A tryptophan in a loop of the target, next to a strand edge available for backbone pairing, was the most distinctive residue of this site. The target was a DUF3194 domain-containing protein from Thermofilum, possibly a single domain of it, and the binder was an 85-residue minibinder. All structures and outcomes here were computed, so every verdict came from a prediction and none from an experiment.

Target sequence: MEQWENEKAGAVREVAEHLMKILAERLEERLVGDPKLVMTIKVELNLDWPYEIAVDLSASSSVYSAKDLERAITEVLEEGLKHAEEMLKNRGLRPLP

Starting binder: MVRRYIRIPNIRKIEKRSNGISISITIELRLDRGKGKLYKVRIRYRIVDKDGNVKEDEIVFSSKEELENVMDKIIEEVKKIFELA

In silico complex, binder last:
Amino acid sequence: MEQWENEKAGAVREVAEHLMKILAERLEERLVGDPKLVMTIKVELNLDWPYEIAVDLSASSSVYSAKDLERAITEVLEEGLKHAEEMLKNRGLRPLP
Amino acid sequence: MVRRYIRIPNIRKIEKRSNGISISITIELRLDRGKGKLYKVRIRYRIVDKDGNVKEDEIVFSSKEELENVMDKIIEEVKKIFELA
């Protein structure tokens, strides 16, 4: 099925590109005060049944407190995952509870 | 250093699986400001065809602009497997 293959391929590329971009941009914006910030963003996608997205976001800083880092990471994850859900909805893929 | 792992609700669409092919992809991006925003991207993917044959590969590159090209190559590999099925 050509349309299904194109839709799945498009969803994979779109979700991965946007999620990585959003997470990187938003975390950098929240943590501008540390010129030596290190962060790692890992996104895992399952492209066949059942679909799944898993995200692991971490950061290391000598400037921000642990509480400030945790807050920034939590807020960025919420924003990014919300975007990912919207992208999947726009492609006809609905999240399950 | 704060490490946080979050698992979002599984996103599932119930679809007919007529060929037994499964695909998983892991994308890892590392950013290090101390080195001038070094971008290191690692993509690992694993494709299992209907006969149980496994194709795994890992691609490492230093530019997030290359992500689209690398994903296109992975998608072409998937299309080849569907044609052989």

At the start, binder Arg17 rested against that tryptophan, Trp49. The binder's second strand paired with the target's backbone from Met39 to Leu47, and its helix lay near target Ala9 and Arg13. Each mutant was compared with the working design, the best one up to that point.

Glu68Asp left the prediction essentially unchanged. The shorter acid on the binder's helix kept the salt bridge to target Arg13 and no longer sat near the like charge of target Glu17. Binder Asp72 lost its own bridge to Arg13, which may have offset that relief.

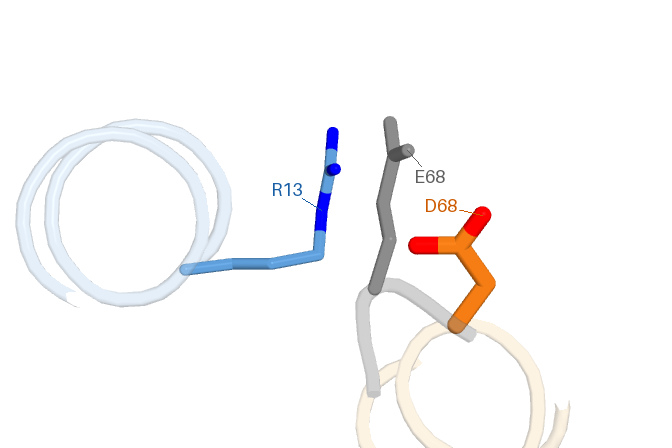
Glu68Asp beside target Arg13, with the old side chain gray, the new one orange and target residues blue. In every panel, a dashed line is a polar contact in that particular model; some don't hold up in repeat predictions, and the text doesn't count them.

Ile75Thr made no appreciable difference in silico. The helix isoleucine had leaned on target Ala9, whereas the smaller, more polar threonine only grazed target Trp4 and Asn6. The Ala9 contact apparently contributed little in this pose.

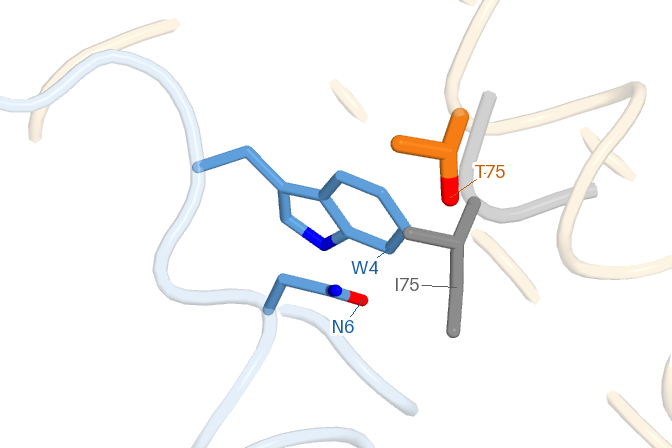
Ile75Thr with target Trp4 and Asn6.

Leu29Thr also came out level. Threonine, which suits strands, preserved the backbone hydrogen bond to target Ile41 and the contact with Met20, and it nestled against Ile41 as well. The starting binder remained the working design.

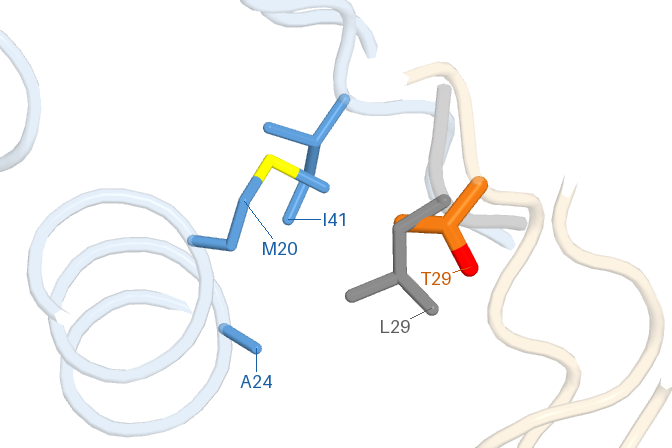
Leu29Thr among target Met20, Ala24 and Ile41.

Pro9Arg came out far ahead in the prediction. The proline, in the binder's first strand, had made no lasting contact, while arginine formed salt bridges with Glu44 and Asp56, acids on the target's sheet. Binder Lys13 also reached target Leu96, and binder Lys16 paired with target Glu7. Charge complementarity probably helped, as may the removal of a residue that interrupts strand hydrogen bonding. This mutant became the working design.

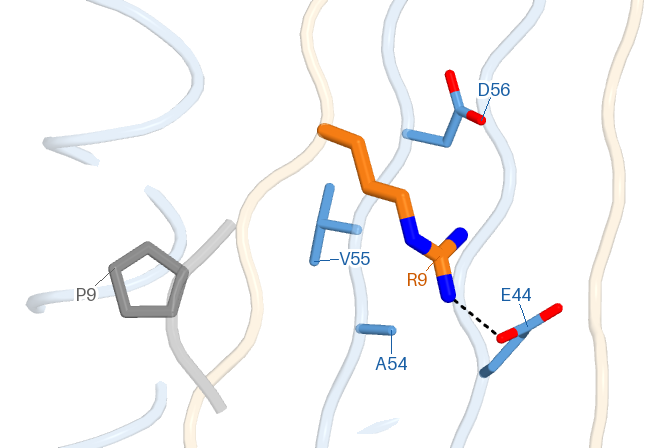
Pro9Arg with target Glu44, Ala54, Val55 and Asp56.

Lys16Leu was computed to be strongly unfavorable. Leucine in this binder loop kept the backbone bond to target Trp49 and the contacts with Tyr51 and Leu93. It gained target Lys8 but gave up Trp4 and the salt bridge to Glu7. The site seemed to want both lysine's long carbon chain and its charged tip.

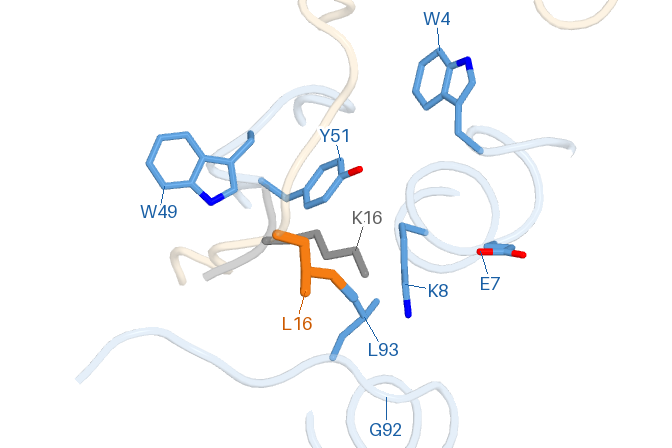
Lys16Leu amid target Trp4, Glu7, Lys8, Trp49, Tyr51 and Leu93.

Glu28Tyr performed about as well as the working design in silico. The second-strand glutamate had lain against target Thr40 and Lys42, and tyrosine kept only Thr40. An acid beside that lysine appeared dispensable, but the ring brought no advantage and was not retained.

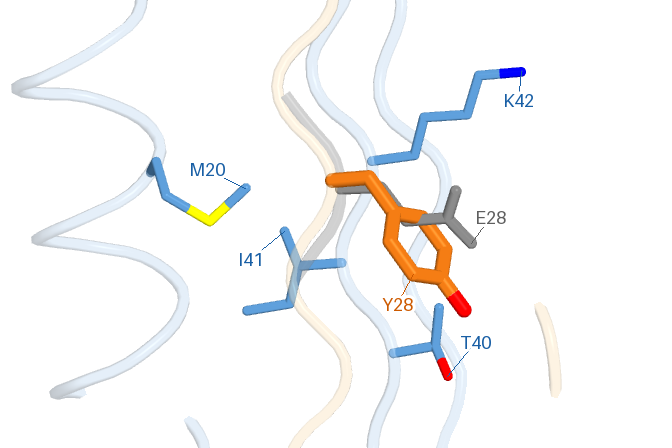
Glu28Tyr near target Thr40 and Lys42.

Ile27Pro was predicted to bind more weakly. Proline still touched target Ala16 and Met20 and kept a backbone bond with Val43. It has no amide hydrogen to donate, however, and may have strained the second strand. Farther away, binder Lys16 lost its bridge to target Glu7.

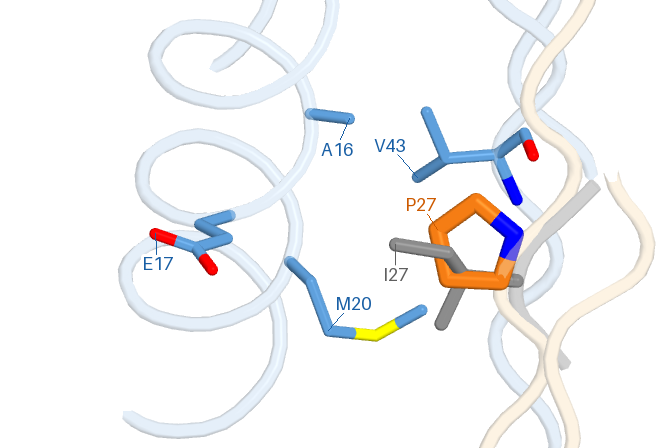
Ile27Pro with target Ala16, Met20 and Val43.

Ser18Arg came out behind in the prediction. The loop serine had only brushed target Lys8, Asp48 and Trp49, and arginine found no steady partner. Nearby, binder Glu15 lost its hold on target Arg94 and Leu96, and the Lys16 salt bridge disappeared, suggesting that the larger side chain disturbed the loop.

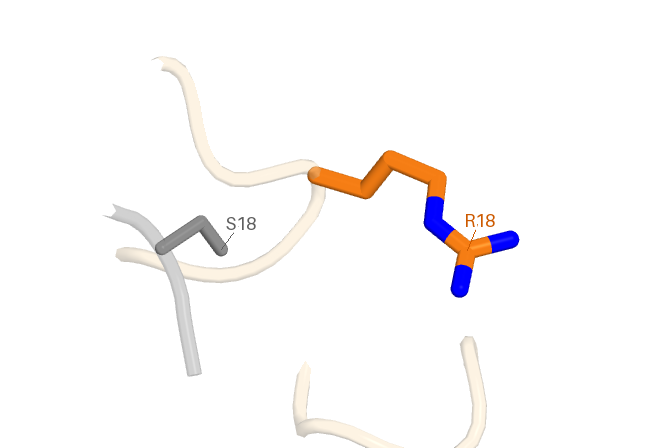
Ser18Arg, with no target residue close enough to be drawn.

Arg33Lys underperformed in silico. Both side chains lay along the target loop from Pro35 to Leu37, but only arginine hydrogen-bonded to the backbone of target Glu28, Leu31 and Asp34. Since the charge was unchanged, the likely loss was the guanidinium group, which can reach several carbonyls at once.

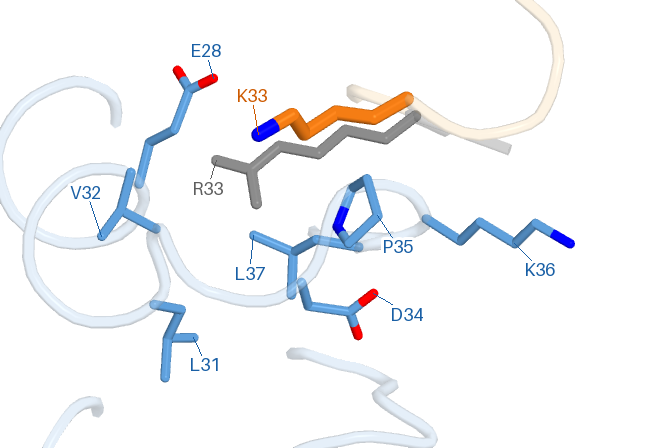
Arg33Lys beside target Glu28, Leu31, Asp34, Pro35, Lys36 and Leu37.

Thr26Val was computed to be unfavorable. Valine sat against target Lys42 and Glu44, just as the second-strand threonine had. A hydroxyl may suit those charged neighbors better than a methyl, though the local contacts did not explain the result.

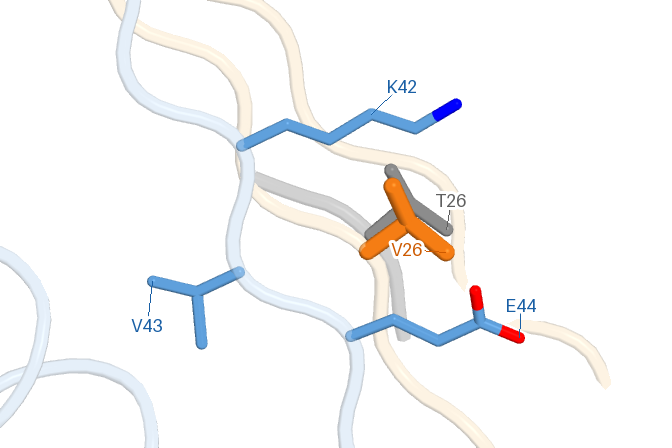
Thr26Val against target Lys42, Val43 and Glu44.

Asn10Ser outperformed the working design by a wide margin in silico. This first-strand position kept its backbone bond to target Val55, while its side-chain contact moved from Leu81 to Leu77 on a target helix. Binder Ile14 gained target Val12, and binder Glu15 formed a salt bridge with target Arg94, although the bridge from Lys16 to Glu7 was lost. The smaller residue may have let the strand settle better beside the helix. Ser10 joined Arg9 in the working design.

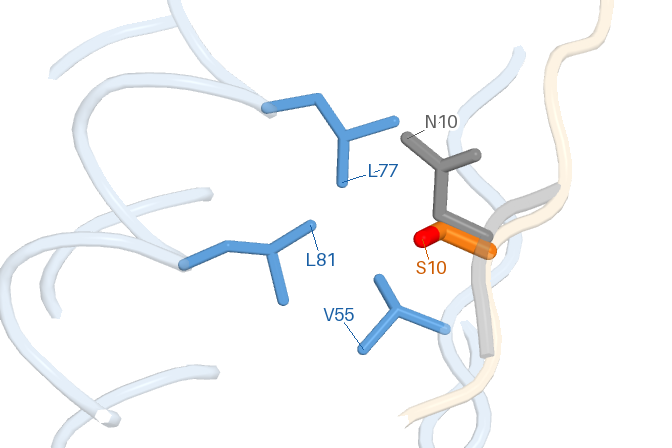
Asn10Ser with target Val55, Leu77 and Leu81.

Ile8Leu fell far behind in the prediction. The backbone bond to target Leu57 survived, as did contacts with Ile73 and Thr74, but leucine no longer reached Leu77. Isoleucine's branching close to the backbone probably suited both the binder's first strand and this hydrophobic helix face.

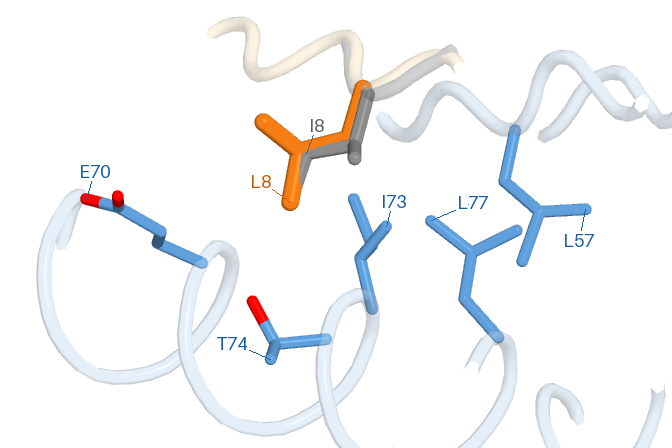
Ile8Leu with target Leu57, Ile73, Thr74 and Leu77.

Leu29Tyr was predicted to weaken binding. Tyrosine kept leucine's contacts, added target Ala24, Met39 and Ile41, and hydrogen-bonded to target Glu28. Meanwhile binder Arg4, Lys13 and Ile14 lost contacts. Threonine had been tolerated here in the starting binder, so the ring's bulk may have displaced other parts of the interface.

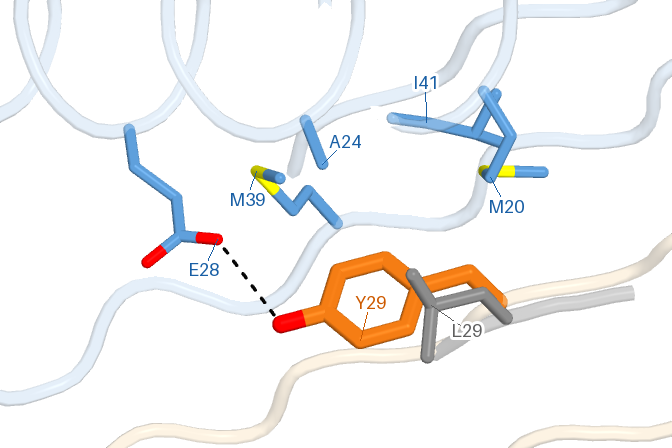
Leu29Tyr among target Met20, Ala24, Glu28, Met39 and Ile41.

With Ile6Val, the binder came out behind in the prediction. Valine retained the backbone bond to target Ala59 and the contacts with Leu69, Glu70 and Ile73, and it added Ala66. The shorter side chain may have filled the space less well, and its first-strand neighbor Ile8 slipped away from target Thr74.

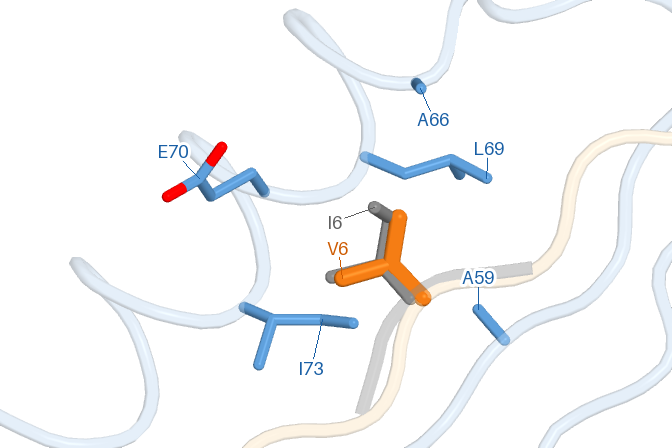
Ile6Val with target Ala59, Ala66, Leu69, Glu70 and Ile73.

Ile23Leu underperformed badly in silico. Leucine kept the backbone bond and side-chain contact with target Leu47 and also reached Trp4 and Ala9. Binder Arg4, Ile8 and Lys13 lost contacts, so the different branching may have shifted how the binder sat, at a cost the new contacts did not repay.

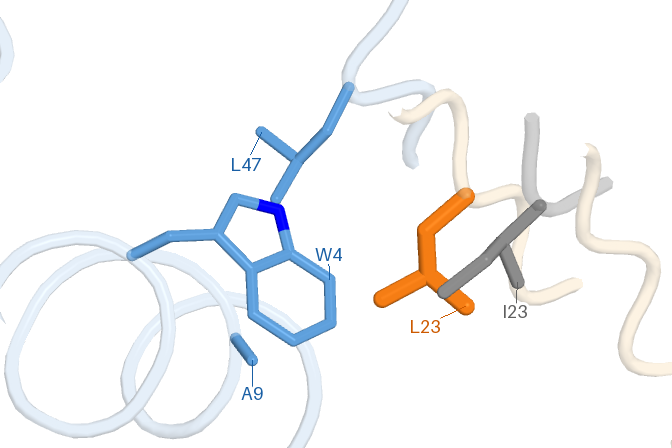
Ile23Leu with target Trp4, Ala9 and Leu47.

Phe82Leu was predicted to bind much more weakly. In the working design, this helix phenylalanine lay against target Ala9, Arg13, Leu45 and Leu47, spanning a helix and a strand. Leucine held none of those contacts, presumably because it lacked the ring's reach and breadth.

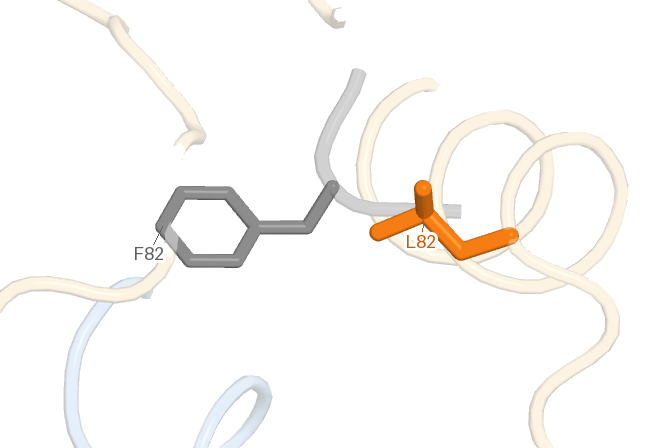
Phe82Leu, with no target residue near enough to be drawn.

The best design overall was Pro9Arg+Asn10Ser, which came out far ahead of the starting binder and had a confidently predicted interface.

Final binder: MVRRYIRIRSIRKIEKRSNGISISITIELRLDRGKGKLYKVRIRYRIVDKDGNVKEDEIVFSSKEELENVMDKIIEEVKKIFELA

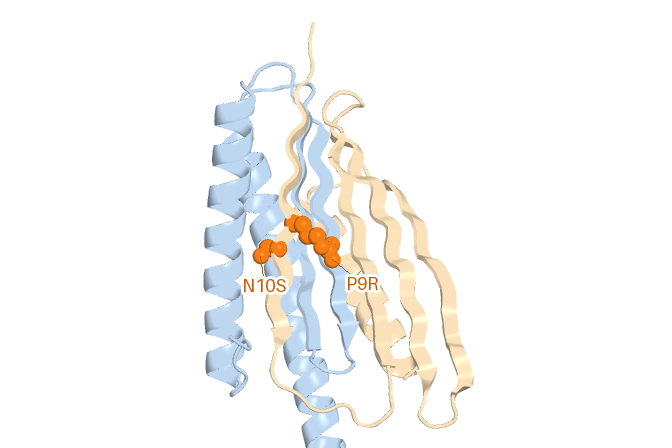
The final complex, with the target pale blue, the binder pale orange and the side chains that differ from the start as orange spheres.

The predictions favored a binder that paired with the target's sheet on both sides, its first strand along target Ile53 to Ser61 and its second along target Met39 to Leu47. On the first strand they favored arginine at position 9, facing target Glu44 and Asp56, a small serine at 10, and isoleucines at 6 and 8 against the target helix bearing Ile73 and Leu77. On the second they favored isoleucines at 23 and 27, threonine at 26, and a side chain of modest size at 29, near target Met20.

Beyond the strands, the predictions favored binder Lys16 beside target Tyr51, Arg33 for its bonds to the target's backbone, and the Phe82 ring near target Leu45 and Leu47. Binder positions 28, 68 and 75 tolerated the replacements tried. The changes to avoid, by these predictions, were proline in the pairing strands, bulky residues at binder positions 18 and 29, and seemingly conservative swaps that altered the branching, reach or hydrogen bonding of a well-fitted side chain.